# Shaping a minibinder for a hemerythrin-like protein

A tryptophan lies in the middle of a helical patch on our target, a hemerythrin-like domain-containing protein from Bdellovibrionota. Phenylalanine, methionine and isoleucine side chains surround it, with polar and charged residues nearby. All structures and outcomes here are computer predictions, with no binding measurements behind them.

The target sequence, possibly one domain of the full protein: MSDNLKPFEWTESLTLGVSSMDQQHHQLVDLINKLVDELNKGEPSNIKKQFDTLCQFVVKHFSDEENLMQSEGFPGIETHKVIHKQLLEKVGTFASSIENGNLDKNGLMSFLTMWLKSHIMGIDKKYSEHINGKKGAA

The starting 63-residue minibinder: MKSLLEYMIELRSLIAGDADFKEVERVFKIIYKNFRDDSFNKAMYEYAEMLYLFYYRLWLKHQ

Predicted starting complex, target first:
């Protein structure tokens, strides 16, 4: 049951139409799926290494997203920054679970899956509408 | 009944769009009522609660 984590599958509903962010979202999915593979193999040091790699990319992605929002004048950037910080805090609790040997693998994957979908479709959609609305308003 | 994912999309969209607090509160109350005891999605529920408390505190500062 819990030993067969399924990979995250990209769907067209996740495409924002902002090329640089769409590319990074694909990279996030790839890194999540590498973590799925390591979780299914069960080697603790490899799980930690891949989890740390994913987290490093998330930090970079959030920074790039915030820079894009700032350069485009998105009025919701300060709220996004707080939402990003709160995610990193929550992700930190999973890092502790990995170090302590008590990781809830199914809980981590459920969280990452729902987080990524709701982040893109709920939050990132707002800045993509702002950027694309500028194009339509012209 | 919408899924937890659908409510999370709505909650996060409302917060990102600087929606009126009562709309955010309405959505979070649904999440609280229906998913607070969902052990499978415990981490996502806790994240929703963190987001709600952030927005609630922001709303209080503007009262």

The binder meets the patch with its first helix, its third helix and the loop leading into the third. Each candidate makes substitutions in the binder and is compared with the baseline, the best design up to that point.

1. What does Y47S do in the third helix? The modelled interface improves, and Ser47 enters the baseline. The tyrosine lay against the target's Gln86, Leu87, Phe111 and Trp115 and hydrogen-bonded to the backbone of Ile83, whereas serine only grazes Phe111. The binder's Arg12 also loses its hydrogen bonds to target Trp115 and His119. These losses do not explain the gain, though the tyrosine may have fitted awkwardly.

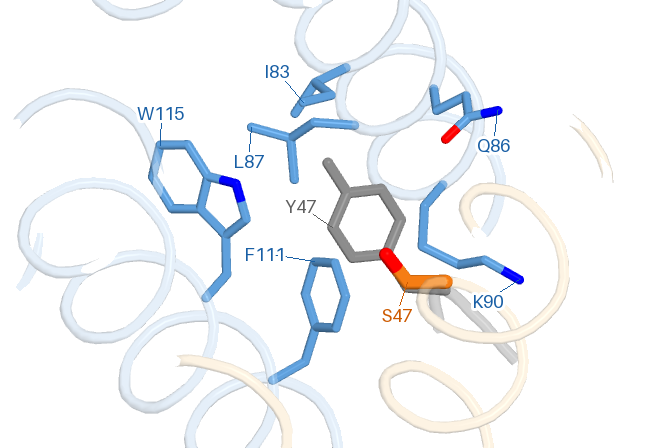
Y47S, with the old side chain in gray, the new one in orange and target residues, including Ile83, Phe111 and Trp115, in blue. Each close-up shows one of several predicted models, with close polar atoms joined by dashes; the text counts only contacts that most of the models share.

2. How does L5A fare in the first helix? It ranks far worse, with no reliable binding pose. The leucine rested on the target's Met114 and Lys117, and alanine is probably too short to cover them.

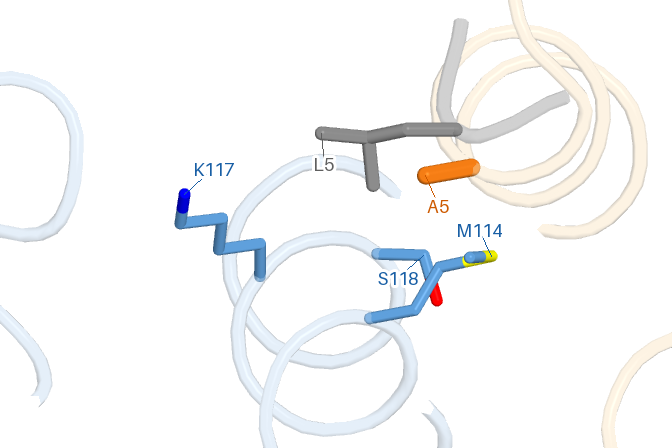
L5A, laid onto the earlier design's pose, with target Met114, Lys117 and Ser118.

3. What comes of R12Q? It is expected to enhance affinity, and the baseline takes it on. Like the arginine, glutamine hydrogen-bonds to the target's Ser118 and sits against Ser118 and Ile123. With the contacts unchanged, one possible reason is that a shorter, neutral side chain is easier to accommodate beside the greasy isoleucine.

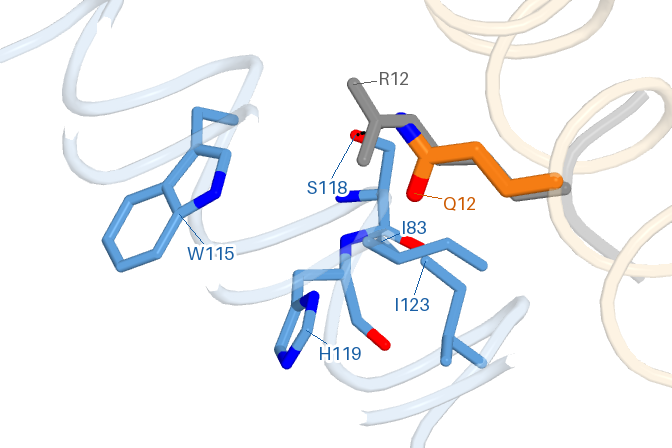
R12Q beside target Ser118, His119 and Ile123.

4. What happens with L4D+E46V? The modelled interface deteriorates sharply, leaving no trustworthy pose. The binder's Leu4 covered target Met114, and its Glu46 formed a salt bridge with target Lys90. Aspartate is a poor partner for methionine and valine cannot pair with a charge, so either substitution could be responsible.

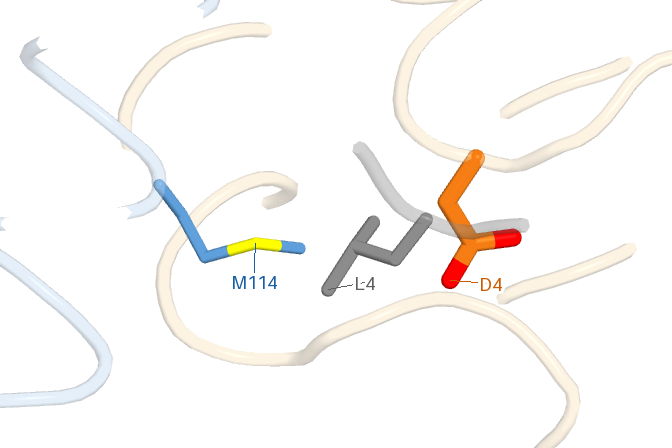
L4D next to target Met114.

5. Where does M50K land? Far below the baseline, without a dependable pose. The methionine lay along the target's Gln86. Lysine brings a positive charge near target Lys90, but with no settled structure, repulsion is only a guess.

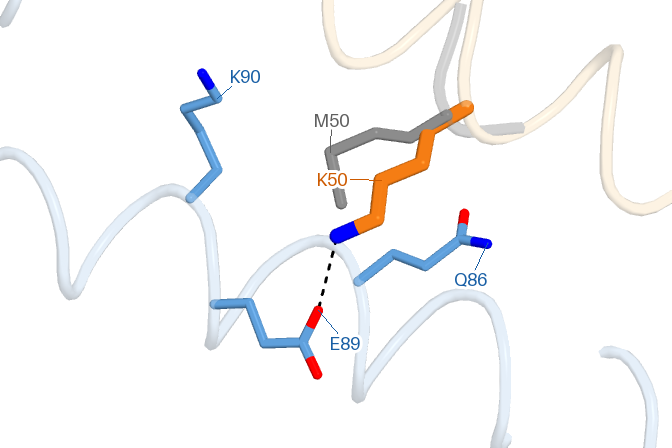
M50K with target Gln86, Glu89 and Lys90.

6. How does L5F compare? It ranks much worse, and the model cannot place the binder with confidence. In this baseline, leucine fits against the target's Met114, Lys117 and Ser118. Phenylalanine is also hydrophobic, so this result and the alanine one suggest that size and shape matter here.

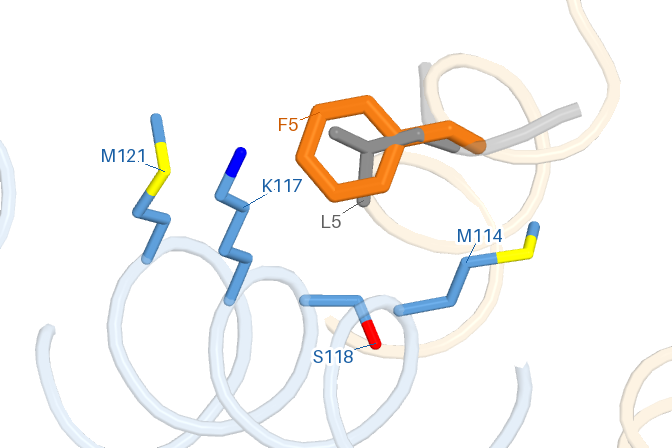
L5F among target Met114, Lys117, Ser118 and Met121.

7. What is the effect of M8Q+M44D? Predicted affinity drops steeply, and no convincing pose remains. The binder's Met8 only brushed target Ser118, while its Met44 nestled among Phe111, Met114 and Trp115. Burying aspartate in that hydrophobic cluster is the likelier problem, although neither substitution is tested alone.

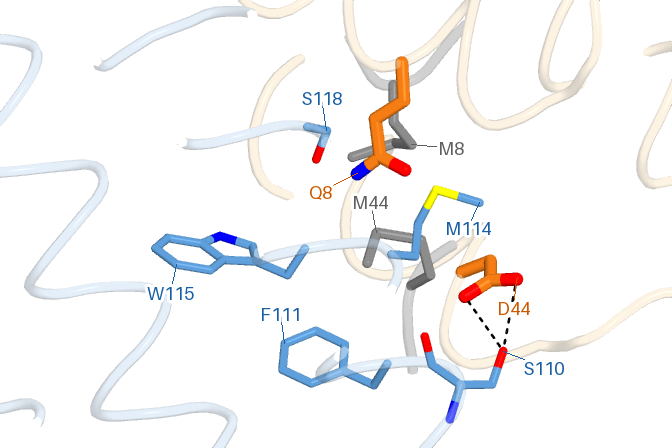
M8Q+M44D with target Phe111, Met114, Trp115 and Ser118.

8. And L5V+E46A? This candidate ranks far worse, with its pose unresolved. Valine shortens the side chain facing the target's Met114, Lys117 and Ser118, while alanine removes the acid that paired with Lys90. The result fits a preference for leucine at position 5, but the two effects cannot be separated.

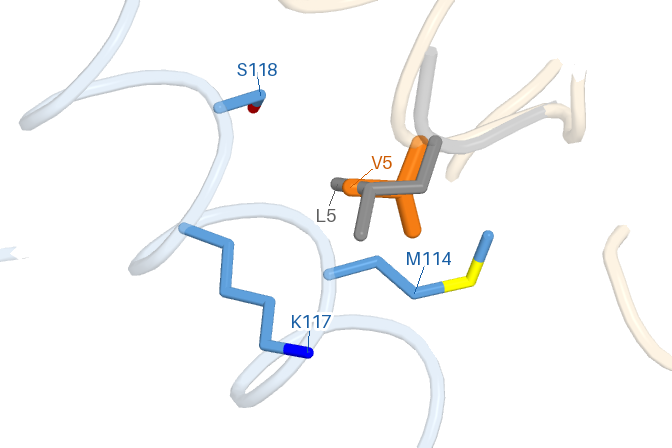
L5V facing target Met114, Lys117 and Ser118.

9. What does F40Y+L51N bring? The modelled interface improves, and both substitutions are carried forward. In the loop, tyrosine keeps phenylalanine's contacts with the target's Asn106 and Ser110. Asparagine stays against target Ile83, as leucine did, and adds a hydrogen bond to Gln86. Elsewhere, binder Ala16 and Asn41 gain contact with target Lys126 and Met114 respectively, while binder Ser13 loses its hydrogen bond to Lys126. Both new side chains plausibly suit their partly polar surroundings, but neither can be credited alone.

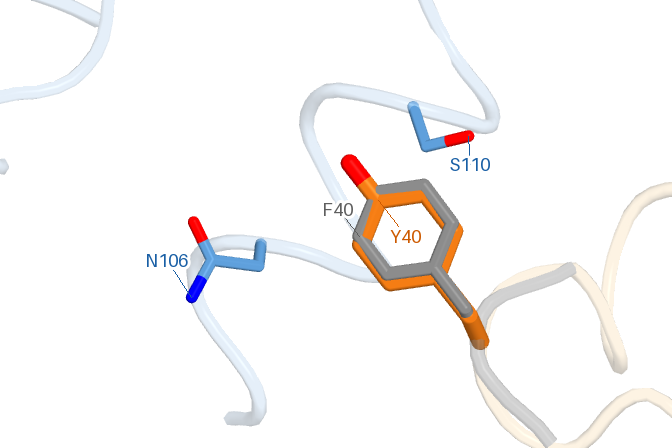
F40Y beside target Asn106 and Ser110.

10. How does G17T+A43I turn out? The pair is expected to reduce affinity greatly, and the pose becomes uncertain. The binder's Gly17 scarcely reached target Lys126, whereas its Ala43 tucked against Phe94 and Phe111. Isoleucine may crowd those rings, or threonine may disturb the first helix.

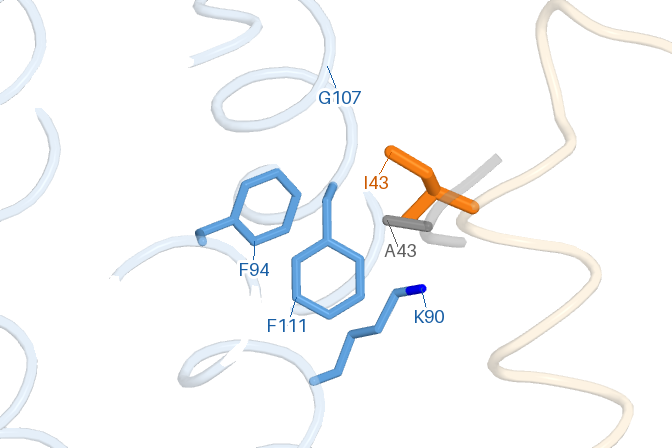
A43I with target Lys90, Phe94, Gly107 and Phe111.

11. What follows from S47F? The modelled interface improves dramatically, making this the new baseline. Where serine hardly met the target's Phe111, phenylalanine lies against Gln86, Leu87, Phe111 and Trp115. Binder Glu46 gains packing against target Lys90, binder Ser13 recovers its bond to Lys126, and binder Gln12 trades its bond to Ser118 for contact with Gly122.

The original tyrosine reached the same pocket yet ranked below serine. Perhaps the pocket welcomes a ring but has trouble accommodating the hydroxyl, although other positions have changed since that comparison.

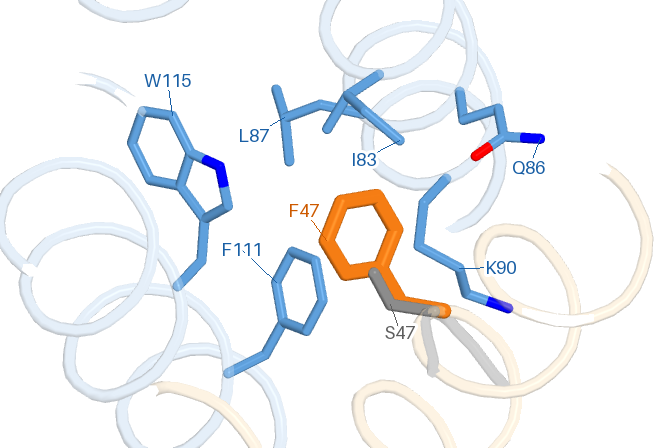
S47F among target Gln86, Leu87, Phe111 and Trp115.

12. What about F47L+M50K? It ranks worse, so the baseline stands. Leucine keeps the target's Gln86, Leu87 and Phe111 but misses Trp115. Lysine retains methionine's packing and backbone hydrogen bond with target Gln86 but loses Glu89. Either loss could matter. A pose survives this time, so the earlier collapse with M50K seems to depend on the rest of the binder.

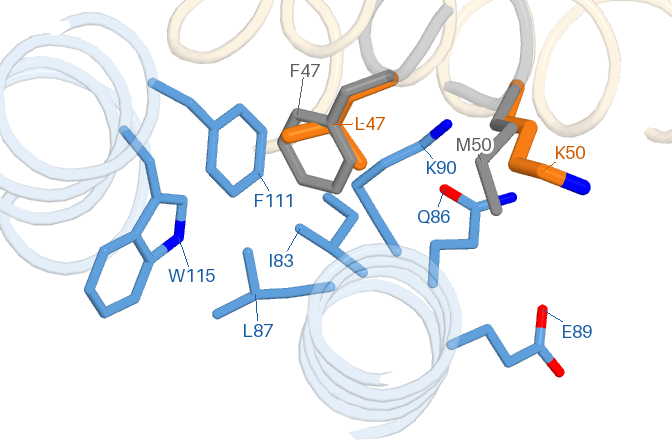
F47L+M50K with target Gln86, Leu87, Glu89, Phe111 and Trp115.

13. What does N51D+F54Y change? The modelled interface deteriorates. Aspartate loses asparagine's hydrogen bond to the target's Gln86 and only skims Ile83. Tyrosine keeps phenylalanine's contacts with target Thr79 and Val82 and adds a hydrogen bond to Thr79. The loss at position 51 looks the likelier cause, but the pairing leaves tyrosine's own effect unknown.

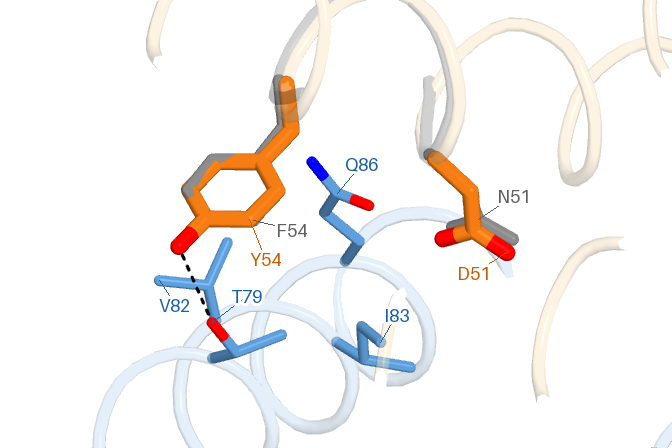
N51D+F54Y with target Thr79, Val82, Ile83 and Gln86.

14. How does M8Y perform? It is predicted to reduce affinity. Tyrosine presses against the target's Ser118, which methionine only brushed. However, binder Tyr40, Asn41 and Glu46 lose packing against target Asn106, Met114 and Lys90 respectively. The ring may gain its local contact by nudging the binder out of place.

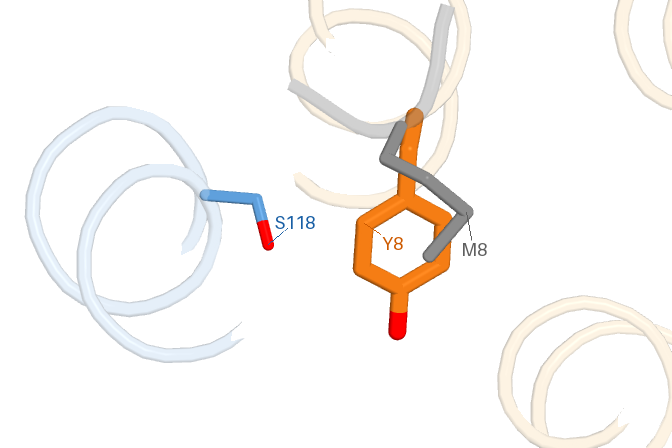
M8Y next to target Ser118.

15. What results from A43F+F54D? The candidate ranks far worse. At position 43, phenylalanine keeps alanine's contacts with the target's Phe94 and Phe111 and also reaches Lys90, Asp104 and Gly107. At position 54, aspartate leaves target Thr79 and barely meets Val82 and Gln86. The same packing by binder Tyr40, Asn41 and Glu46 disappears as with M8Y. The added contacts at 43 may reflect crowding, while the other end of the helix loses hydrophobic cover.

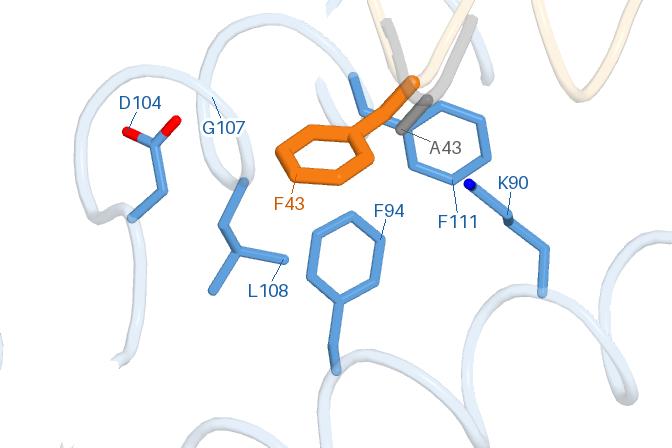
A43F with target Lys90, Phe94, Asp104, Gly107 and Phe111.

16. What does S13L do? Predicted affinity is essentially unchanged, and serine stays. Both side chains touch the target's Gly122, but leucine exchanges the hydrogen bond to Lys126 for contact with Lys125. The trade appears to be about even.

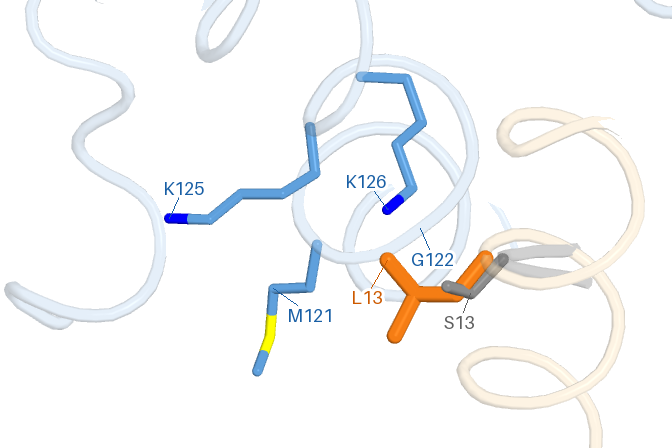
S13L beside target Gly122, Lys125 and Lys126.

17. How does F54D fare alone? It ranks worse and is not kept. Aspartate again gives up the ring's packing on the target's Thr79 and Val82, and binder Glu46 and Asn51 lose packing against target Lys90 and Ile83. This patch seems to prefer a broad, nonpolar partner. The drop is smaller than with A43F+F54D, suggesting that the bulky residue at 43 did harm of its own.

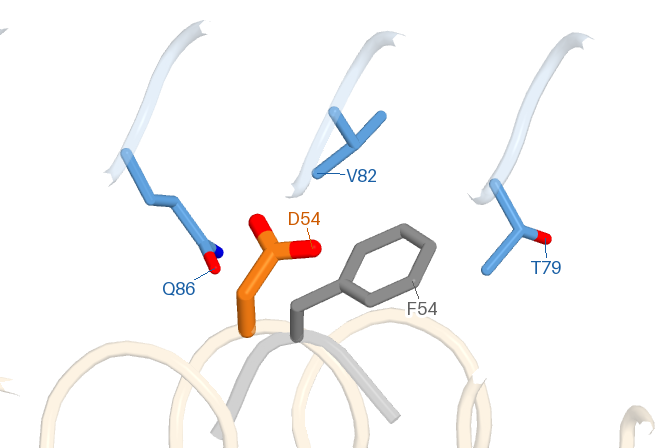
F54D with target Thr79, Val82 and Gln86.

18. What comes of I9L? It ranks about level with the baseline, which keeps isoleucine. Leucine holds on to the target's Met121 but loses Ser118, and binder Gln12 slips away from target Gly122. Hydrophobic contact with the methionine may matter more here than the exact branching.

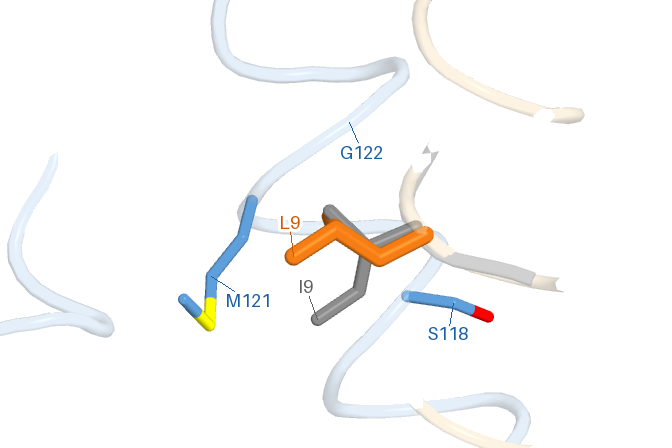
I9L with target Ser118, Met121 and Gly122.

The best design overall is candidate 11, which differs from the start by R12Q+F40Y+Y47F+L51N. It ranks far better than the starting binder, and its interface is predicted with confidence.

Its sequence: MKSLLEYMIELQSLIAGDADFKEVERVFKIIYKNFRDDSYNKAMYEFAEMNYLFYYRLWLKHQ

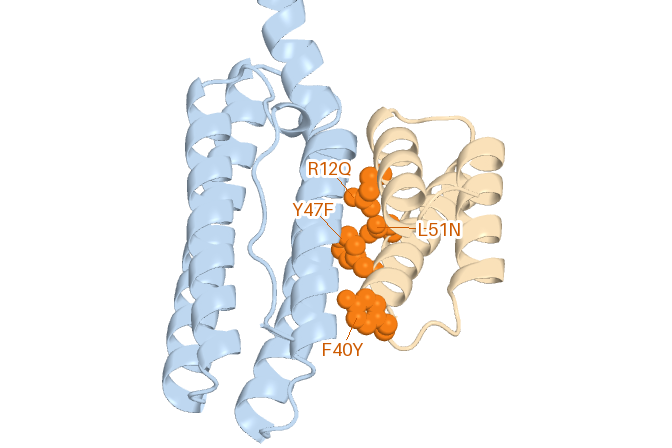
The final complex, with the target in pale blue, the binder in pale orange and side chains that differ from the start as orange spheres.

So what does this target want? The predictions favor a closely fitted hydrophobic center. Binder Phe47, the source of the largest gain, fills the pocket formed by target Leu87, Phe111 and Trp115. Beside it, binder Met44 covers Phe111, Met114 and Trp115, and a small Ala43 fits against Phe94 and Phe111. The first helix does best with Leu5 against target Met114 and Lys117, supported by Leu4, and accepts isoleucine or leucine at position 9. Binder Phe54 covers target Thr79 and Val82.

Around that center, the models favor neutral Gln12 near target Ile123 and Met50 along Gln86. The binder's Tyr40 and Asn51 are supported as a pair, and its Glu46 keeps a salt bridge to target Lys90, though that bridge is never tested alone. Position 13 tolerates serine or leucine.

The predictions argue against resizing Leu5 or putting tyrosine at 8, lysine at 50 or aspartate at 54, and they prefer phenylalanine to serine or tyrosine at 47. With less certainty, since the evidence comes from paired substitutions, they also discourage bulk at 43 and aspartate at 4, 44 or 51.